Client: Let's start with the surface the binder covers. The target is a Rieske domain-containing protein from Acidobacteriota, and these are the sequences.
Target: MNNKQWIRVTAMQNIPLREGRSVNVAGREIAIFNLGDRVLAIDGRCPHQGGPLAEGIVTGSTVVCPLHAWKISLETGSITKPDENPACVATHRTRIESGIVLVEVPEASQEMEERPLSCREQNRARLSASPSSSPAL
Starting binder: QSEIERIAREAVRRAERILGEPLEAELEDDGEDYYLAFVLEKYPKLYRPLKRILLEGNRRLSRLRRQ

This is the structural model for those sequences.
Amino acid sequence: MNNKQWIRVTAMQNIPLREGRSVNVAGREIAIFNLGDRVLAIDGRCPHQGGPLAEGIVTGSTVVCPLHAWKISLETGSITKPDENPACVATHRTRIESGIVLVEVPEASQEMEERPLSCREQNRARLSASPSSSPAL
Amino acid sequence: QSEIERIAREAVRRAERILGEPLEAELEDDGEDYYLAFVLEKYPKLYRPLKRILLEGNRRLSRLRRQ
Repeated sequence: MNNKQWIRVTAMQNIPLREGRSVNVAGREIAIFNLGDRVLAIDGRCPHQGGPLAEGIVTGSTVVCPLHAWKISLETGSITKPDENPACVATHRTRIESGIVLVEVPEASQEMEERPLSCREQNRARLSASPSSSPAL
Repeated sequence: QSEIERIAREAVRRAERILGEPLEAELEDDGEDYYLAFVLEKYPKLYRPLKRILLEGNRRLSRLRRQ
């Protein structure tokens, strides 16, 4: 039903603790972050004016965009500062196999659907998926 | 605490030296880290050098919290 693919991106060792890396995953610019106990992935550009999120300060499970200091939850993609901000950053599932980071992205044909889900809808659907596939429940 | 303020002032002072005017930055504490919140949109010609200096300062502040 949903055609998603897992793409091998890089060795986890290539991402220093509490740092991000910008990677191209099936044509998408994605930022991946090593939090030690897990790796989290989001679209690489801040929704405000395209700040490079992989270069931001990681604090807890958030990243601070270097352009305007917006805080983005790496878990939900929501903007946590400034408060009550409707903007959203798409999140992507991650997996570690034998020390290699894999990132789940839609197949290109799926992204050309007539009415694709919004950033919030996609993130909400990812978080409400099976508890066994979620990193935190 | 005075070390946190010293590191923040040093980072801001270095950025202001390149900018040539006062820089708007706030020292924040979100319970996980200390960091400088700043806005660089207004300085398109100096964005990269200002960003580099301020992000280095923020890395130092974050490490102090975790010590």
What does that surface look like?

Consultant: It is mixed. On the target, I57, V64, P66 and L67 offer greasy contacts, T59 and H68 are polar, K71, K81 and R18 are positive, and E55 is negative. The starting binder, a small protein of 67 residues, meets this surface with a strand, the loops around it and a long helix. Everything here is computed: poses are predicted, and effects on binding are judged from those models and how well their interfaces score, not from experiments.

Client: I wonder if you could help me understand the effect of D33N, Y35W and S62H together on how well the binder recognises the target.

Consultant: Recognition is predicted to suffer badly, so none of the three is kept. In the starting design, D33, in a loop, hydrogen-bonds to the target's T59 and rests against it. Y35, on a strand, packs against V64, while S62, on the helix, only grazes R18. For the variant, the model finds no binding pose it can trust. One possible reason is that D33N removes a negative charge from a binder facing several positive target residues, but the three edits can't be separated.

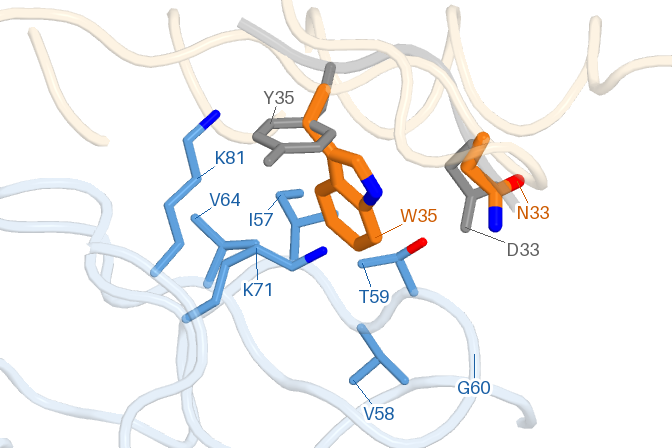
D33N and Y35W near target residues T59, V64 and K71, with the old side chains gray, the new ones orange, the target's residues blue, and the variant laid onto the earlier pose. Throughout, dashed lines are the polar contacts of just the one model drawn; the text goes by what most predictions agree on, which may be fewer bonds.

Client: Tell me what E32R does to affinity for the target.

Consultant: It lowers it, by a large margin in the predictions, and E32 stays. This loop residue sits against the target's G60. With arginine there, the modelled complex loses its dependable pose. The edit stands alone, so the drop belongs to it. Swapping a negative side chain for a longer, positive one probably suits a neighbourhood containing K71 and K81 poorly.

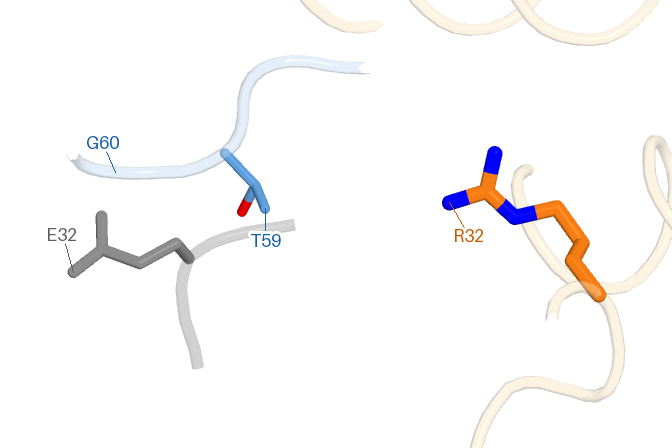
E32R beside target residues T59 and G60, with the variant laid onto the earlier pose.

Client: Say whether D33H with L55H hurts or helps the binder's binding to the target.

Consultant: It hurts, and the predicted loss is large, so the starting design remains the best design so far. D33 again gives up its place against T59, where it both packs and hydrogen-bonds. L55, on the helix, has only slight contact with E55 and I57 of the target. No reliable pose emerges with the two histidines. Losing the aspartate's negative charge may contribute, though L55H could share the blame.

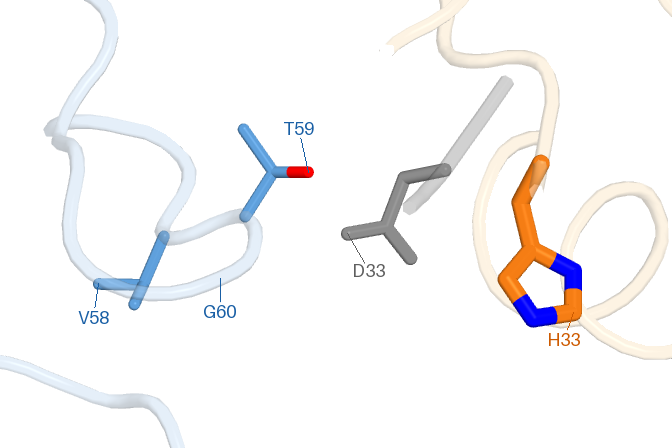
D33H beside target residues V58, T59 and G60.

Client: Could you be kind and say whether, after Y47W, S62D and R66W, the binder attaches to the target better than before?

Consultant: No, it is expected to attach less well, a plain loss rather than a severe one, and the edits are dropped. All three sit on the helix. Y47 packs against L67, S62 is at the margin of R18, and R66 lies against R18 despite sharing its positive charge. Removing that like charge and placing an aspartate nearby looks sensible on paper, yet the variant has no pose worth trusting. The contacts don't explain the result.

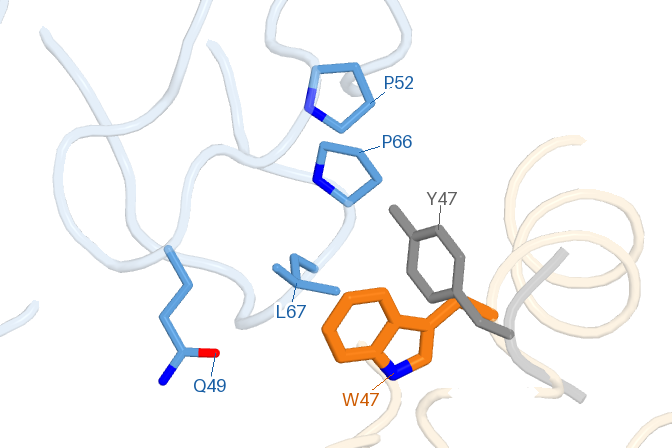
Y47W beside target residues P52, P66 and L67, with the variant laid onto the earlier pose.

Client: I wonder how E26W and L55R together affect recognition of the target.

Consultant: Recognition is predicted to improve greatly, and this variant becomes the best design so far. E26, on a strand, has no lasting contact with the target, whereas W26 packs against A69. On the helix, L55 brushes E55 and I57, and R55 instead comes near E19, though only lightly. A broad aromatic surface against alanine is a plausible source of the gain. The pair was tried together, so neither edit can claim the credit alone.

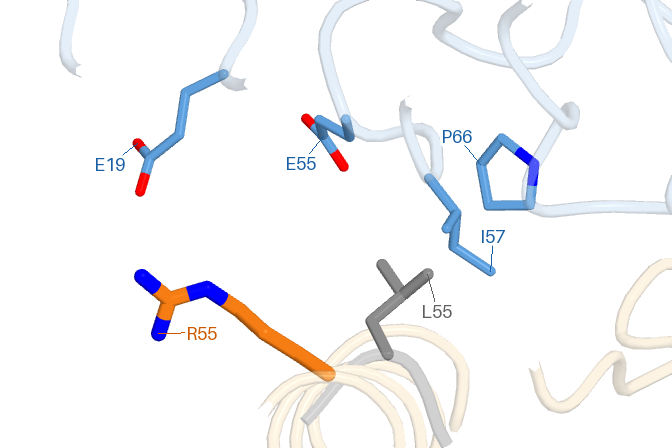
L55R beside target residues E19, E55 and I57.

Client: What do D30F, L40A and R55K do to affinity?

Consultant: They lower it, and the modelled drop is large, so the design with W26 and R55 stands. D30, in a loop, hydrogen-bonds to T59 and forms a salt bridge with the target's K71. L40, also in a loop, pairs backbone to backbone with L67, and R55 sits near E19. The variant has no dependable pose. Phenylalanine cannot replace the aspartate's charge beside K71, which is a likely part of the trouble, but three edits came at once.

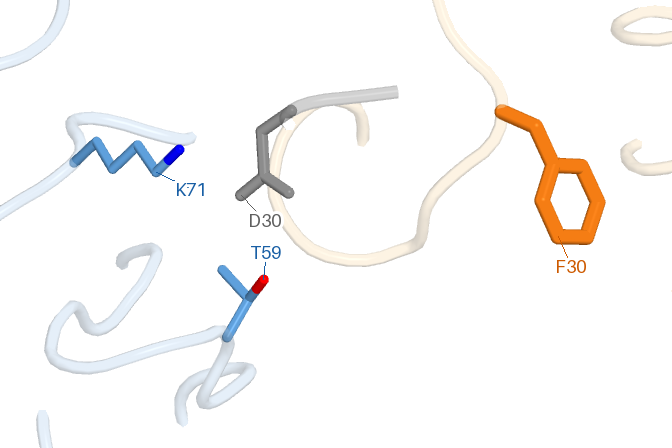
D30F beside target residues T59 and K71, with the variant laid onto the earlier pose.

Client: Does E28D hurt or help?

Consultant: It hurts, with a large predicted loss, so E28 is retained. This strand residue forms a salt bridge with the target's K81. Aspartate carries the same negative charge on a shorter side chain, and the model can no longer settle on a pose. As the only edit, it carries the whole effect. The likeliest reading is that charge alone isn't enough here and that reach matters too.

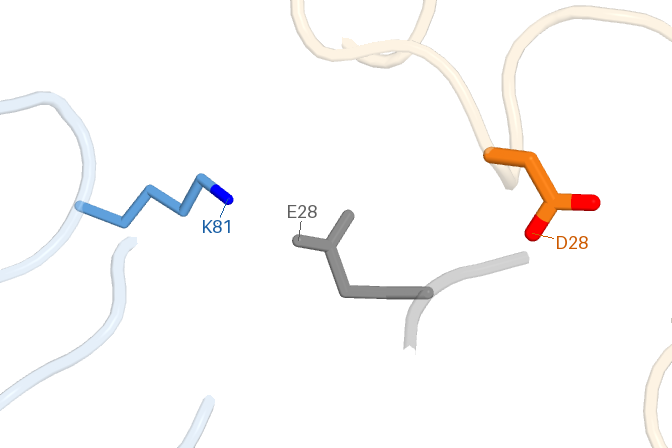
E28D beside target residue K81, with the variant laid onto the earlier pose.

Client: And after E28R and Y47V, does the binder attach better than before?

Consultant: No, it is predicted to attach far less well, and the best design so far is unchanged. E28 holds its salt bridge with K81, while Y47, now in a fuller contact on the helix, hydrogen-bonds to the target's E55 and packs against P66 and L67. No believable pose survives the two edits. Arginine would put like charge beside K81, and valine has no polar group to bond with E55. Either could be to blame.

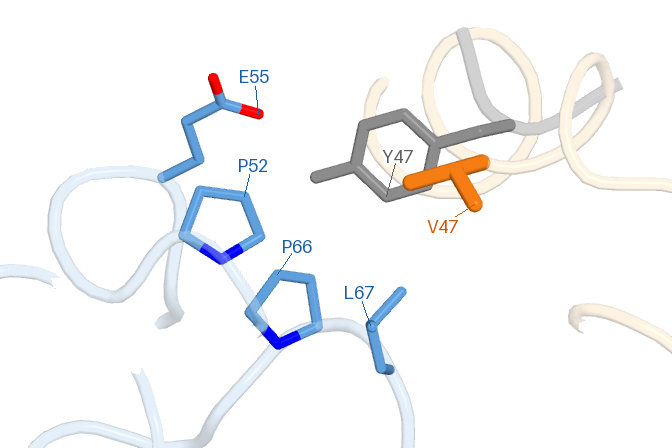
Y47V beside target residues E55, P66 and L67, with the variant laid onto the earlier pose.

Client: How does R59Y affect recognition?

Consultant: Recognition is expected to suffer, plainly though not drastically, so R59 stays. On the helix, R59 lies at the edge of the target's E19, and Y59 makes no lasting contact at all. The hydrogen bond between Y47 and E55 also disappears, although Y47 itself is untouched. Giving up a positive charge near a glutamate is a reasonable explanation for some of the loss.

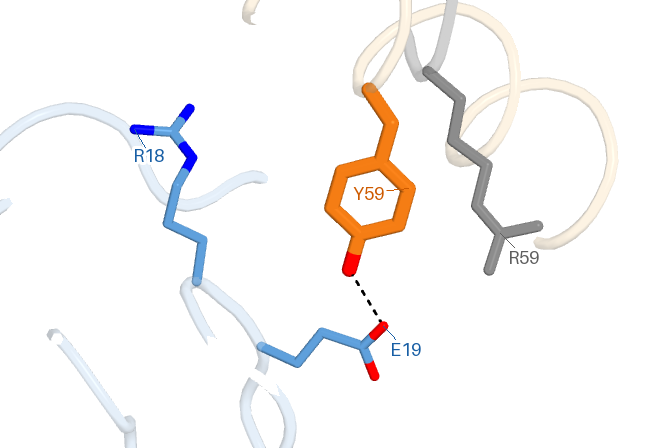
R59Y beside target residues R18 and E19.

Client: What happens to affinity with Y35F and L40I?

Consultant: The predictions lower it a great deal, and both edits are set aside. Y35 packs against I57, T59 and V64 of the target, and L40 keeps its backbone pairing with L67. These are modest changes: phenylalanine lacks only tyrosine's hydroxyl, and isoleucine is as greasy as leucine. Even so, the variant yields no trustworthy pose. The listed contacts don't account for so large a fall, and the two edits can't be told apart.

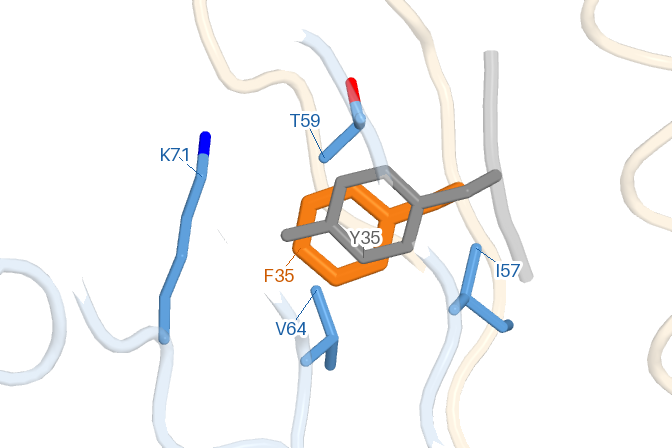
Y35F beside target residues I57, T59 and V64.

Client: Does E41N hurt or help the binder's binding?

Consultant: It helps, by a clear margin in the predictions, and N41 is carried forward. E41, in a loop, pairs through its backbone with L67 and both hydrogen-bonds to and packs against H68. N41 keeps all of that and adds packing against L67. The gain belongs to this single edit. An uncharged amide may sit more easily than a carboxylate beside greasy L67 while still bonding with H68.

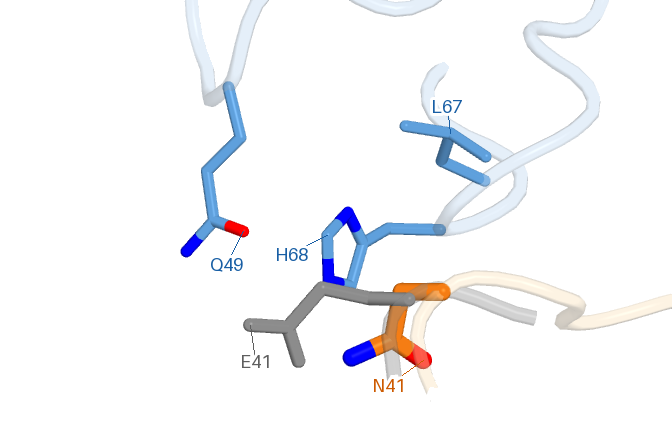
E41N beside target residues L67 and H68.

Client: With D30E and S62E, does the binder attach better than before?

Consultant: No, the model expects it to attach far less well, so D30 and S62 remain. E30 forms salt bridges with both K71 and K81, but gives up D30's hydrogen bond and packing at T59. E62 gains a salt bridge with the target's R18, while D33 loses its own with that residue. E32 also leaves G60, and Y35 leaves I57. L54 gains packing on I57. New salt bridges evidently don't make up for the losses, perhaps because the longer E30 no longer fits beside T59.

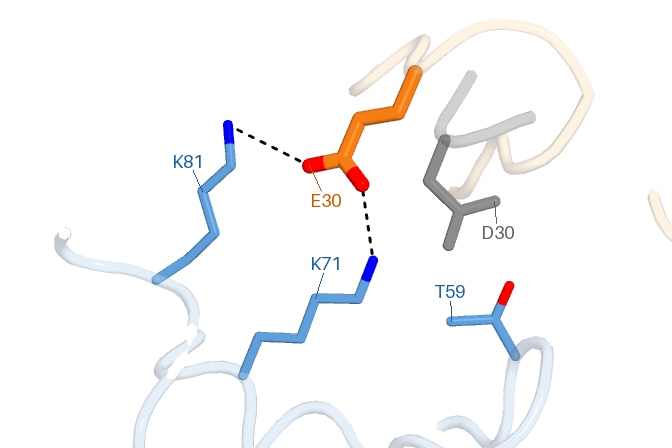
D30E beside target residues T59, K71 and K81.

Client: I wonder what Y43M, Y47W and G57A do to recognition.

Consultant: Recognition is predicted to improve clearly, and all three edits join the best design so far. Y43, in a loop, has no lasting target contact, whereas M43 packs against P52, P66 and L67. On the helix, W47 keeps the hydrogen bond to E55 and packs on E55 and P66, though it leaves L67. A57 touches nothing, as G57 did. L40 and L54 gain contacts, while F38 and V39 lose some. Methionine's flexible, greasy side chain plausibly suits this patch, but the credit is shared.

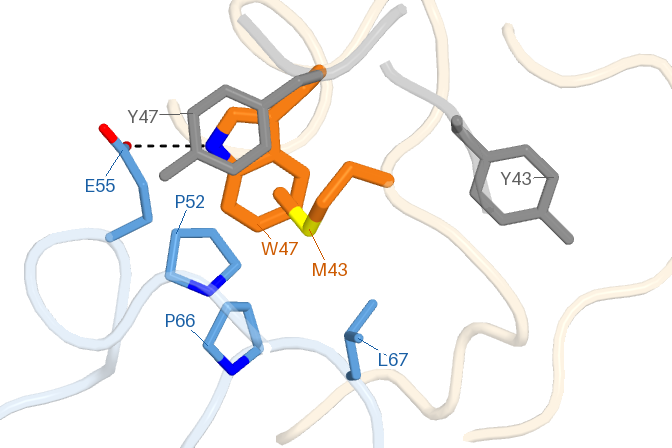
Y43M and Y47W beside target residues P52, E55, P66 and L67, with the old binder laid onto the new pose.

Client: What does Y35E do to affinity?

Consultant: It lowers it, with a large predicted loss, and Y35 stays. The tyrosine packs against I57, T59 and V64 from its strand. With glutamate in its place, the model offers no pose to rely on. This edit is alone, so the effect is its own. A charged side chain is probably a poor partner for greasy I57 and V64, even with positive residues in the wider area.

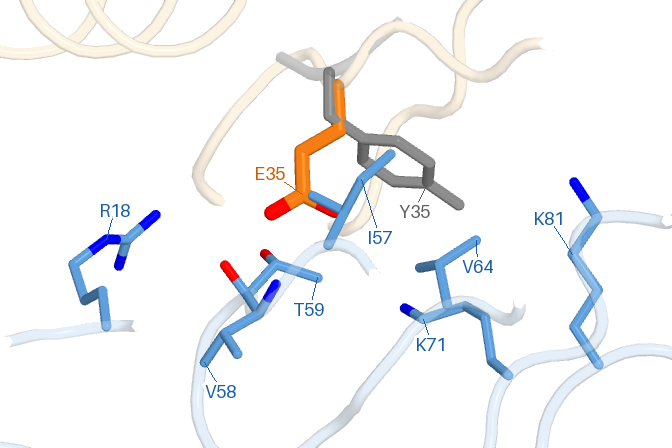
Y35E beside target residues I57, T59 and V64, with the variant laid onto the earlier pose.

Client: Do L40D, K42R and W47H hurt or help?

Consultant: They hurt, and by a large margin in the predictions, so none is adopted. D40 keeps the backbone pairing with L67 but loses its packing there and its backbone hydrogen bond to H68. R42 gives up K42's faint touch on L67. H47 loses everything W47 had at E55 and P66, and M43 slips off P52 and P66. Histidine's smaller ring may cover too little here, though the edits can't be ranked.

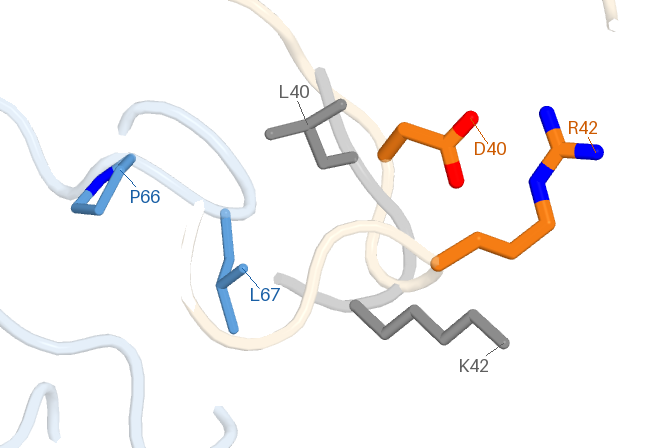
L40D and K42R beside target residues P66 and L67.

Client: After L40F, does the binder attach better than before?

Consultant: No, about as before by the model's reckoning, so L40 is kept. F40 holds both backbone links, to L67 and H68, but its side chain no longer packs on L67. V39 gains packing on H68, and L54 loses it on I57. Small gains and losses may roughly cancel.

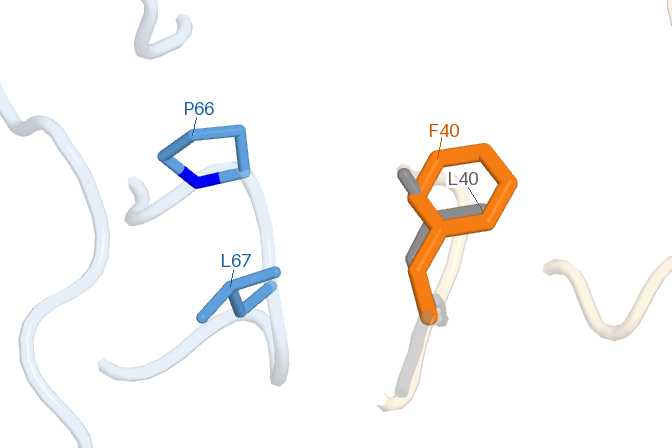
L40F beside target residues P66 and L67.

Client: So which design comes out on top?

Consultant: The one carrying E26W, E41N, Y43M, Y47W, L55R and G57A, predicted to bind far better than the starting design.
Final binder: QSEIERIAREAVRRAERILGEPLEAWLEDDGEDYYLAFVLNKMPKLWRPLKRILREANRRLSRLRRQ

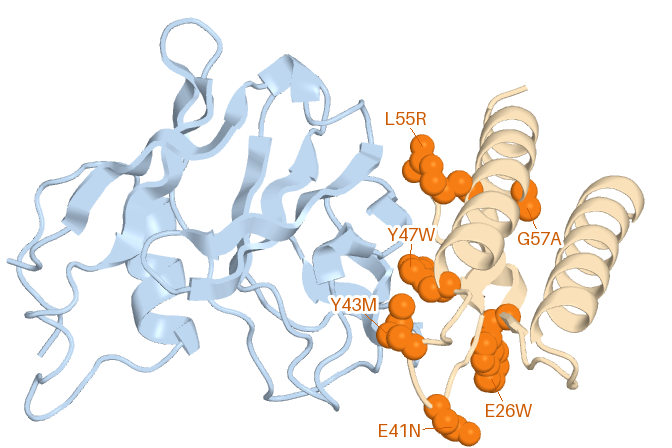
The whole final complex, with the target in pale blue, the binder in pale orange, and the side chains that differ from the start as orange spheres.

Client: What does this target want from a binder?

Consultant: The predictions favor negative side chains of the right length facing its positive residues: glutamate at 28 for K81, and aspartate at 30 for K71 and T59. They also favor keeping E32 by G60 and D33 by T59 and R18, though D33 was only changed alongside other residues. Y35 should stay a tyrosine over I57, T59 and V64; glutamate fails there alone, and the phenylalanine and tryptophan variants fail in company.

Around P52, P66 and L67, the predictions favor M43 and a large aromatic at 47 that can also hydrogen-bond to E55. W47 appears in one losing and one winning combination, so its surroundings matter. Asparagine suits 41 beside H68, and position 40 tolerates leucine or phenylalanine. On the helix, arginine at 55 and 59 suits the side near E19, while W26 covers A69, with the credit for W26 and R55 still shared.

What to avoid is positive charge at 28 or 32, a shortened acid at 28, a charged residue at 35, and trading the T59 contacts for extra salt bridges.